Substitutions in a minibinder against a Bacillales methyltransferase

Target methyltransferase: MLADNGIFIFDTRFPSKEELIQPSTEEYWTSVSDEKGRKCDLYTEMTYDSIQQIQHYITTRRFYEDDMQVEELKTTIDLRYTYPQELERLLVVNGFELLHIYNDWEGNELGEDCYSMVVVCRKKK

Starting binder, 76 residues: GSKIIELEFIFSPDEVESESALTNMLALAMAILEQLDDDGYDESLEEVMKIGKEKRKKSDPEPSPYYIIHAYVIFD

A model of the two together, with the target as the first chain:
């Protein structure tokens, strides 16, 4: 039998105002070493489809040997934002009751400049 | 008292279906909750917030092509 007082907590993306309106230009993200020890520079670019609520990310990995680019790989991911009211409906449909949404794991309140949500819910009685 | 089950939902940039990810996570969480005894939770929420904070703090400075949702189920 299900625990009536059990709690489920998770974090997920929140679309900050700045992120949604920024230009869709390629930006350097970070550098790592690949499995062969080559330098790999990672770049991201993103566009937001506000009608579908989908952020389209393109990640470009550029590999170098002796300061010469020797390989380039592009991958994509589409991430749909789920806004708080939509999220609450999703919780209810799946048998949960929303208790609170925080901005972060420090318990700050959600605001338009936030980048994440920490969602606290329980099984609906 | 309380018990905490720690979960991570890991999404590859190349593999994530945007529309169903949260729904699948919620279905799994409900299945886990249905396996457990009915217990209280009040003492553990503050502890879980601390755990989540440390997990995010630890992961922020490292480059990762994966998208991760940190999740917790709390019981007494």

The site centred on a target strand running from Ile7 to Asp11, which paired with the binder's second strand. The binder's first helix covered target Phe8, Phe10, Leu90 and Phe96, while its second helix lay against target Ile9, Trp105 and Glu106. Every structure and outcome here was computed, not measured in a laboratory. The starting binder served as the initial working design.

Val73Tyr was predicted to bind worse than the working design. Binder Val73, on the second strand, had rested against target Phe8, and with tyrosine the complex could not be modelled confidently. The larger ring may have had no room there.

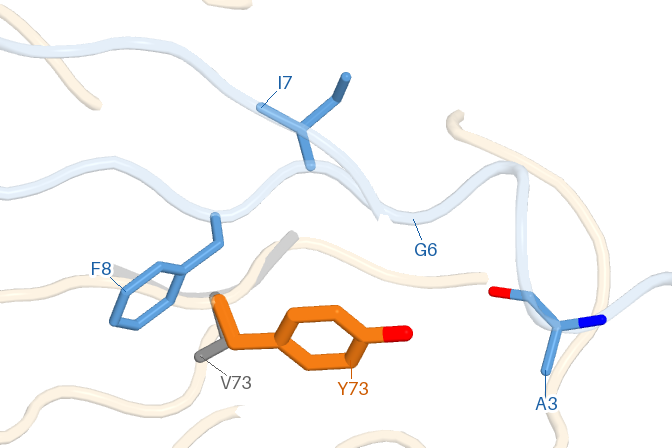
Val73Tyr near target Ile7 and Phe8, with the old side chain gray, the new one orange and target residues blue. Only one of the repeated predictions is pictured each time, with dashes for its possible hydrogen bonds; the description keeps to bonds found in a majority of the models.

For Glu19Leu + Leu45Ile, the model reported improved binding. In the first helix, Glu19 had lacked a lasting contact, whereas leucine met target Leu90. In the second, Ile45 kept the contact with target Ile9 and added Ile7. Both plausibly extended hydrophobic packing, though their contributions could not be separated. This became the working design.

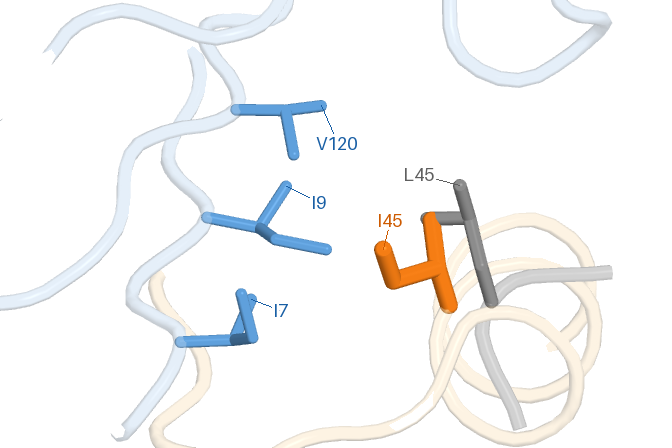
Leu45Ile with target Ile7, Ile9 and Val120.

Compared with the working design, Val16Ala + Ala29Asn + Gly52Asp + His70Gln showed a large loss of predicted affinity. No reliable binding arrangement emerged. Binder Val16 had touched target Asp78, Ala29 had faced Phe8, Gly52 had grazed Trp105, and His70 had hydrogen-bonded to Asp11. Polar groups beside the aromatic rings may have been costly, but no single substitution could be blamed.

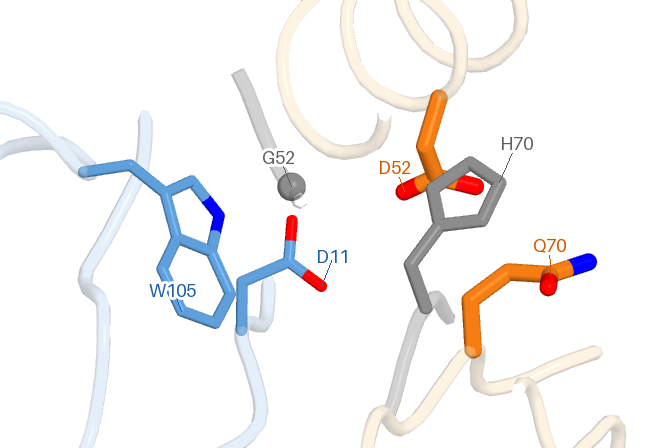
His70Gln and Gly52Asp with target Asp11 and Trp105.

The prediction for Ala29Leu + Glu34Phe + Tyr41Trp + Asp42Ala was that binding fell sharply. Again the binder's placement was uncertain. Of the original residues, only Ala29 had sat firmly on the target, at Phe8; Glu34 had brushed target Lys123, and the others had no stable contact. Crowding at position 29 was one possible cause.

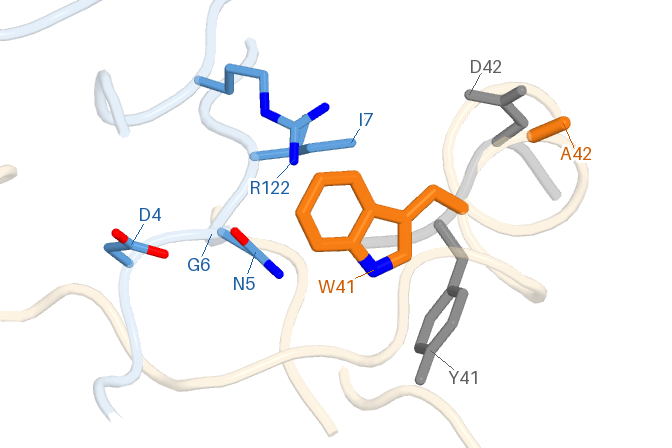
Tyr41Trp and Asp42Ala near target Asp4, Asn5, Ile7 and Arg122.

Lys53Arg probably left the binder holding less tightly, according to the model. Lys53, in the second helix, had formed a salt bridge with target Glu106. Arginine kept it, and also touched target Trp105 and hydrogen-bonded to its backbone. The added contacts did not explain the loss.

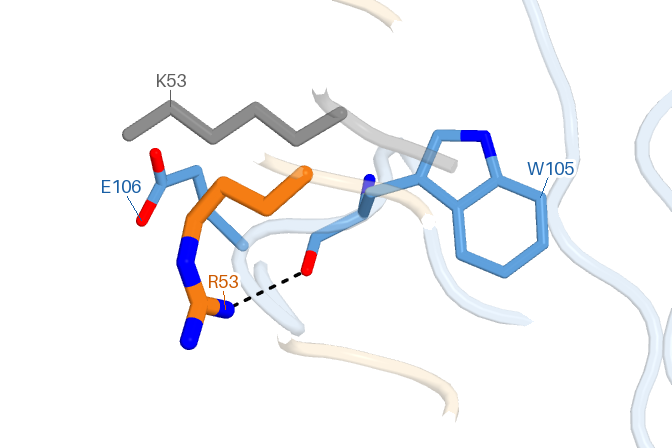
Lys53Arg with target Trp105 and Glu106.

Against the working design, Tyr41Thr + Ile69Tyr was computed to be worse. Binder loop position 41 made no persistent contact either way. On the second strand, Ile69 had leaned on target Phe10, but tyrosine met Thr12 instead, while binder Leu22 traded target Leu90 for Phe10. The bulkier ring may have disturbed this hydrophobic cluster.

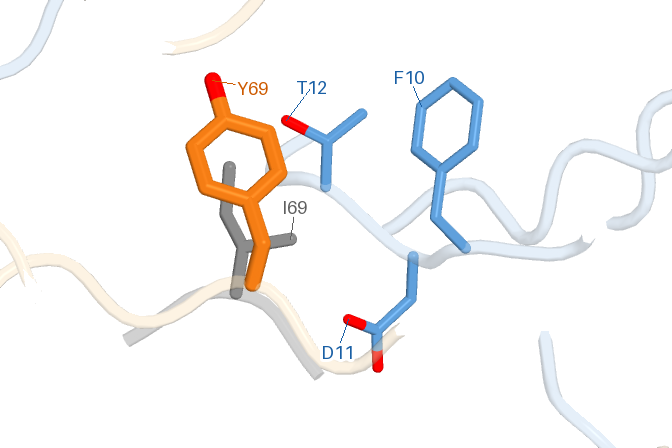
Ile69Tyr with target Phe10, Asp11 and Thr12.

The model returned essentially unaltered binding for Leu33Ile. Both side chains, in the first helix, contacted target Gly6, Phe96 and Lys123, suggesting that either shape suited this spot. The working design kept leucine.

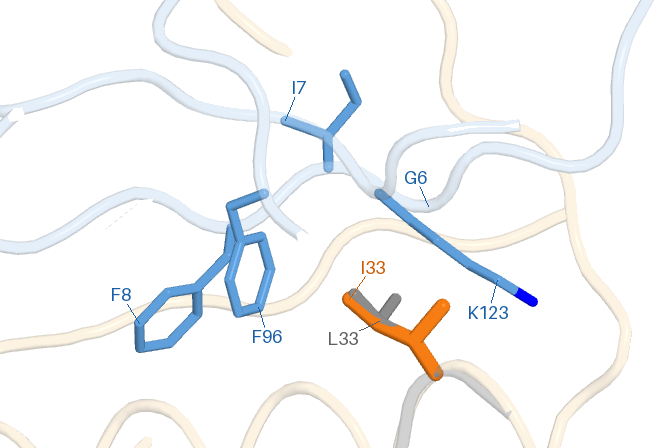
Leu33Ile with target Gly6, Phe96 and Lys123.

Relative to the working design, Val16Arg + Ser18Leu lost predicted affinity. In the loop before the first helix, Arg16 turned a packing contact with target Asp78 into a salt bridge. Leu18 lay against target Arg13 and Arg80, where serine had only skimmed Arg80. Binder Tyr67, however, lost target Leu79, which may have outweighed these gains.

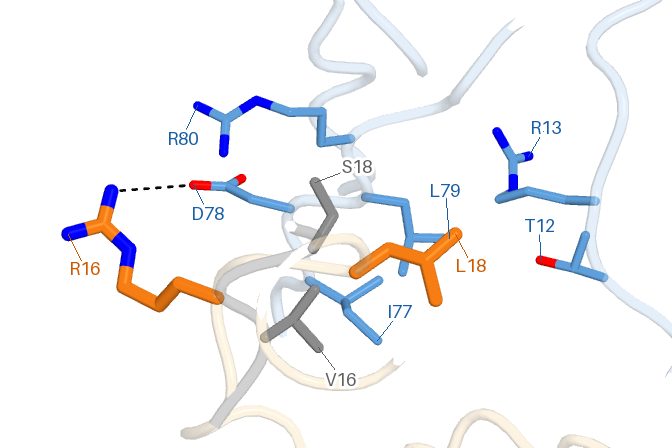
Val16Arg and Ser18Leu with target Arg13, Asp78, Leu79 and Arg80.

For Met30Ala + Leu33Ile, predicted binding was down. Met30, in the first helix, had spanned target Gly95, Phe96 and Lys123, and alanine no longer reached Gly95. Because Leu33Ile alone had been neutral, shortening the methionine was the likely cause.

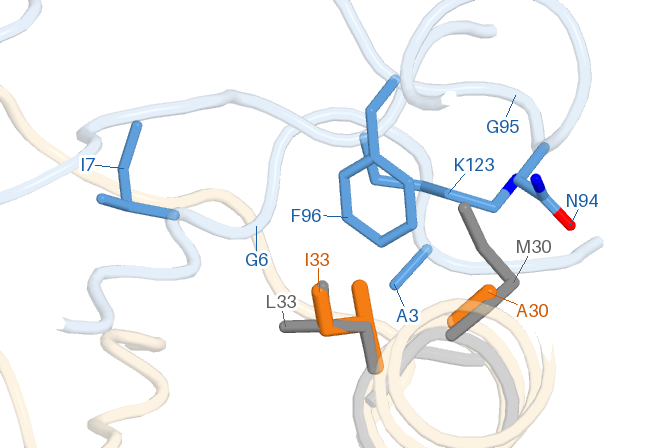
Met30Ala and Leu33Ile with target Gly95, Phe96 and Lys123.

With Leu7Ala, the binder was expected to hold far less tightly. Leu7, on the first strand, had only grazed target Phe8, yet alanine left the model without a dependable complex. So light a contact hardly accounted for this; the leucine may instead have supported the binder's own fold.

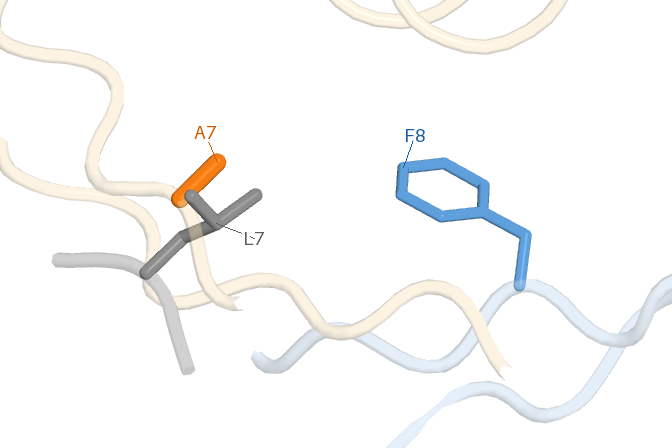
Leu7Ala near target Phe8.

Leu7His + Leu19Val fared worse than the working design in the prediction. His7 lost the faint contact with target Phe8, while Val19 kept target Leu90 and added Arg80. A polar histidine would fit poorly if position 7 helped form the binder's core, although the valine might also have contributed.

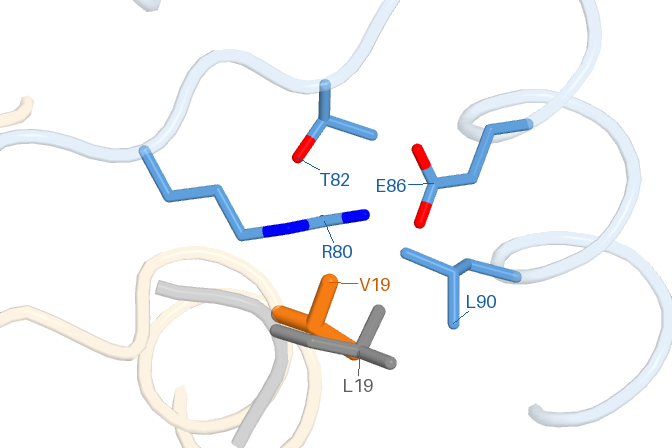
Leu19Val with target Arg80, Glu86 and Leu90.

Modelling of Val48Tyr + Tyr66Phe + Ile69Ala + Ile74Lys indicated impaired binding. Tyr48, in the second helix, added target Ile7 to its Ile9 contact, and loop position 66 stayed marginal. Ala69 scarcely reached target Phe10. Lys74 lost the backbone hydrogen bond to target Ile7 and the packing against Ile7 and Ile9. Weakening the paired strand probably mattered, though no substitution was isolated.

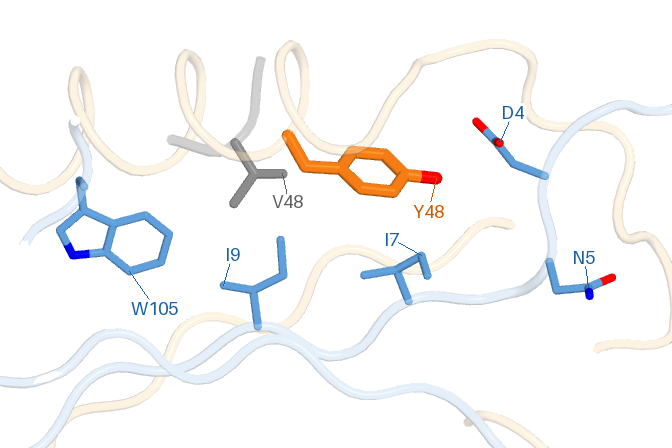
Val48Tyr with target Ile7, Ile9 and Trp105.

In comparison with the working design, Tyr72Arg showed a steep drop in computed affinity. Arginine preserved this strand position's backbone hydrogen bond to target Ile9 and its contact with Trp105. Elsewhere, binder Val16, Leu33 and Ile45 lost target Asp78, Lys123 and Ile9, respectively. A flexible, charged side chain was perhaps a poor replacement for a ring in these hydrophobic surroundings.

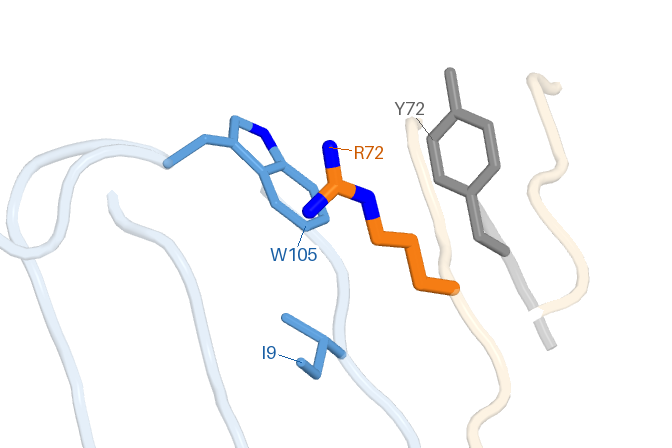
Tyr72Arg with target Ile9 and Trp105.

The model's call for Glu17Leu was that binding went up. Glu17, in the loop before the first helix, had no regular partner, whereas leucine lay against target Arg13. Binder Pro13 now met target Ile77, Val16 formed a backbone hydrogen bond with Arg80, and Leu19 moved from Leu90 to Arg80. The nonpolar side chain seemed to help the loop settle onto the target. This became the working design.

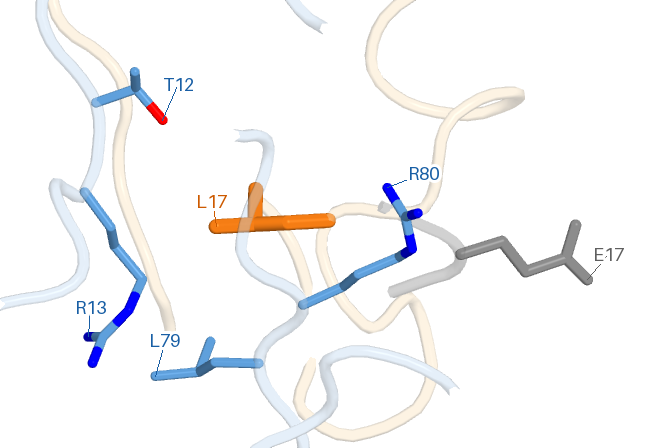
Glu17Leu with target Arg13, Leu79 and Arg80, the old binder laid onto the new pose.

Glu34Asp probably left binding about as tight, by the model's estimate. Glutamate, in the first helix, had been just within reach of target Lys123, and aspartate formed a salt bridge with it. Such pairs often gain little when exposed to water, which may have applied here. Glu34 was retained.

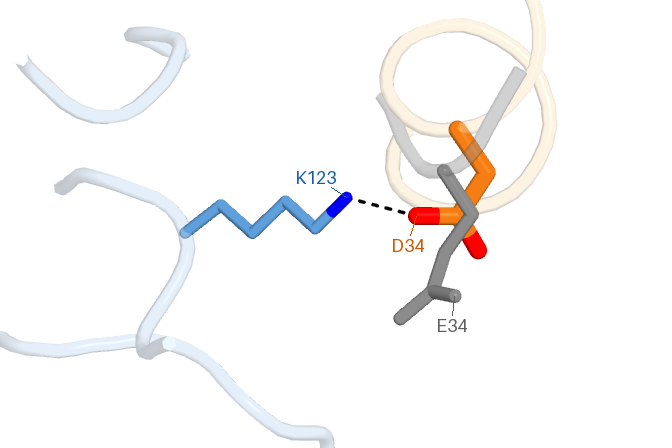
Glu34Asp with target Lys123.

Set against the working design, Phe9Ala was predicted to be worse. This first-strand residue lost its slight contact with target Phe8. The nearby loop also rearranged: binder Asp14 gained hydrogen bonds to target Thr76, but Val16 lost its bond to Arg80 and Leu17 left Arg13. The ring may have braced the loop from within the binder.

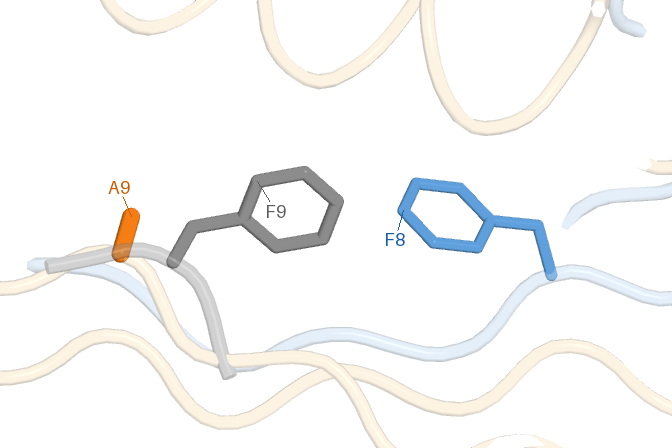
Phe9Ala near target Phe8.

For Asp14Asn + Val16Thr + Tyr41Val + His70Phe, the computed result was improved binding. Asp14 had lacked a steady partner, but Asn14 hydrogen-bonded to target Thr76, including backbone to backbone. Thr16 stayed on target Asp78 while giving up Ile54 and the bond to Arg80. Binder Leu17 left target Arg13 and formed backbone hydrogen bonds with Asp78 and Arg80. Position 41 remained peripheral, and Phe70 kept histidine's backbone bonds to target Asp11. Closer pairing of the loop with this target strand was a plausible explanation, but the credit belonged to the set, which was carried forward as the working design.

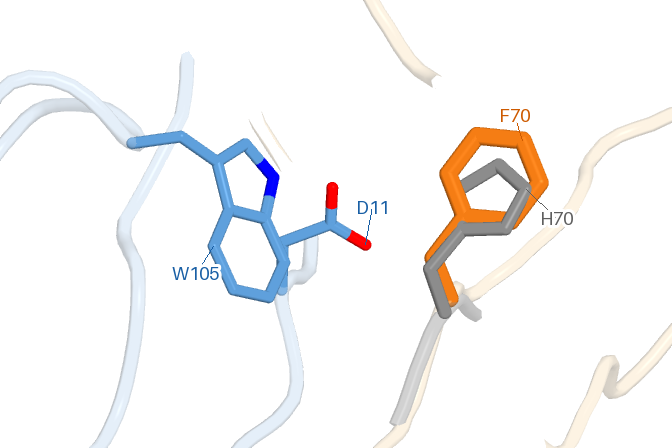
His70Phe with target Asp11 and Trp105.

Compared with the working design, Tyr66Ser showed no real change in predicted affinity. Both residues, in the loop before the second strand, only skimmed target Ile77, so the ring apparently contributed little. Tyrosine was kept.

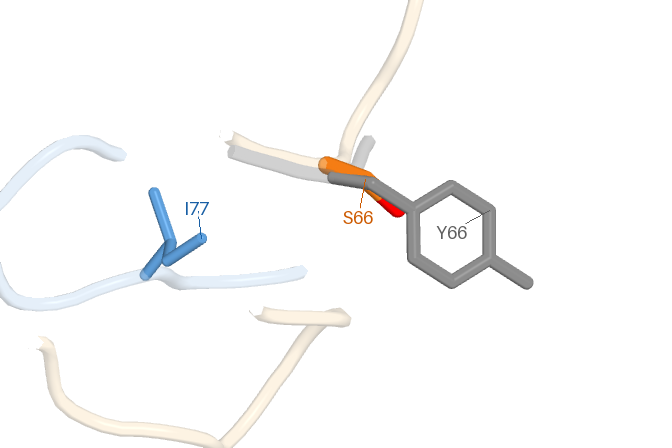
Tyr66Ser near target Ile77.

The prediction for Ala29Glu was that binding dropped sharply. Glutamate still contacted target Phe8 from the first helix, but binder Val73 lost Phe8 and Ile74 lost Ile9. Together with the designs containing asparagine or leucine here, this suggested a space too tight for larger side chains, with a buried charge perhaps adding to the cost.

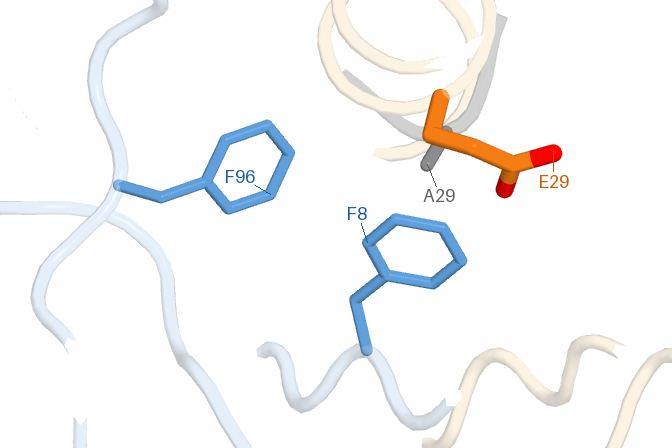
Ala29Glu with target Phe8 and Phe96.

The best design overall carried Asp14Asn + Val16Thr + Glu17Leu + Glu19Leu + Tyr41Val + Leu45Ile + His70Phe. It was predicted to bind far better than the starting binder, with a confidently modelled interface.

Final binder: GSKIIELEFIFSPNETLSLSALTNMLALAMAILEQLDDDGVDESIEEVMKIGKEKRKKSDPEPSPYYIIFAYVIFD

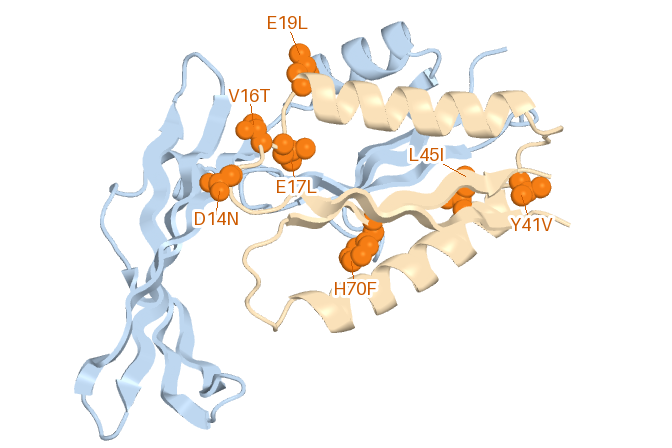
The whole final complex, with the target pale blue, the binder pale orange and side chains that differ from the start as orange spheres.

For this target, the predictions favored a binder strand whose positions 70, 72 and 74 paired by backbone with target Asp11, Ile9 and Ile7, with hydrophobic packing on both faces. On one face, binder Met25, Leu26, Met30, Ile69, Ala71 and Val73, with leucine or isoleucine at 33, covered the patch around target Phe8, Phe10 and Phe96, and position 29 was best kept as small as alanine. Leu19 and Leu22 extended that cover to target Leu90. On the other face, binder Ile45, Val48 and Ile74 met target Ile9, while Met49 and an aromatic Tyr72 met Trp105. Binder Arg56 paired with target Asp11, and lysine was preferred to arginine at 53, beside Glu106. At the edge, the predictions favored a nonpolar Leu17 in a loop hydrogen-bonded to target Thr76, Asp78 and Arg80.

The predictions went against charge at binder positions 29 and 72, a bulky ring at 73, and the shortening of Leu7, Phe9 or Met30. The substitutions tried at 34 and 66 alone made little difference, and an added salt bridge or hydrogen bond did not by itself ensure better predicted binding.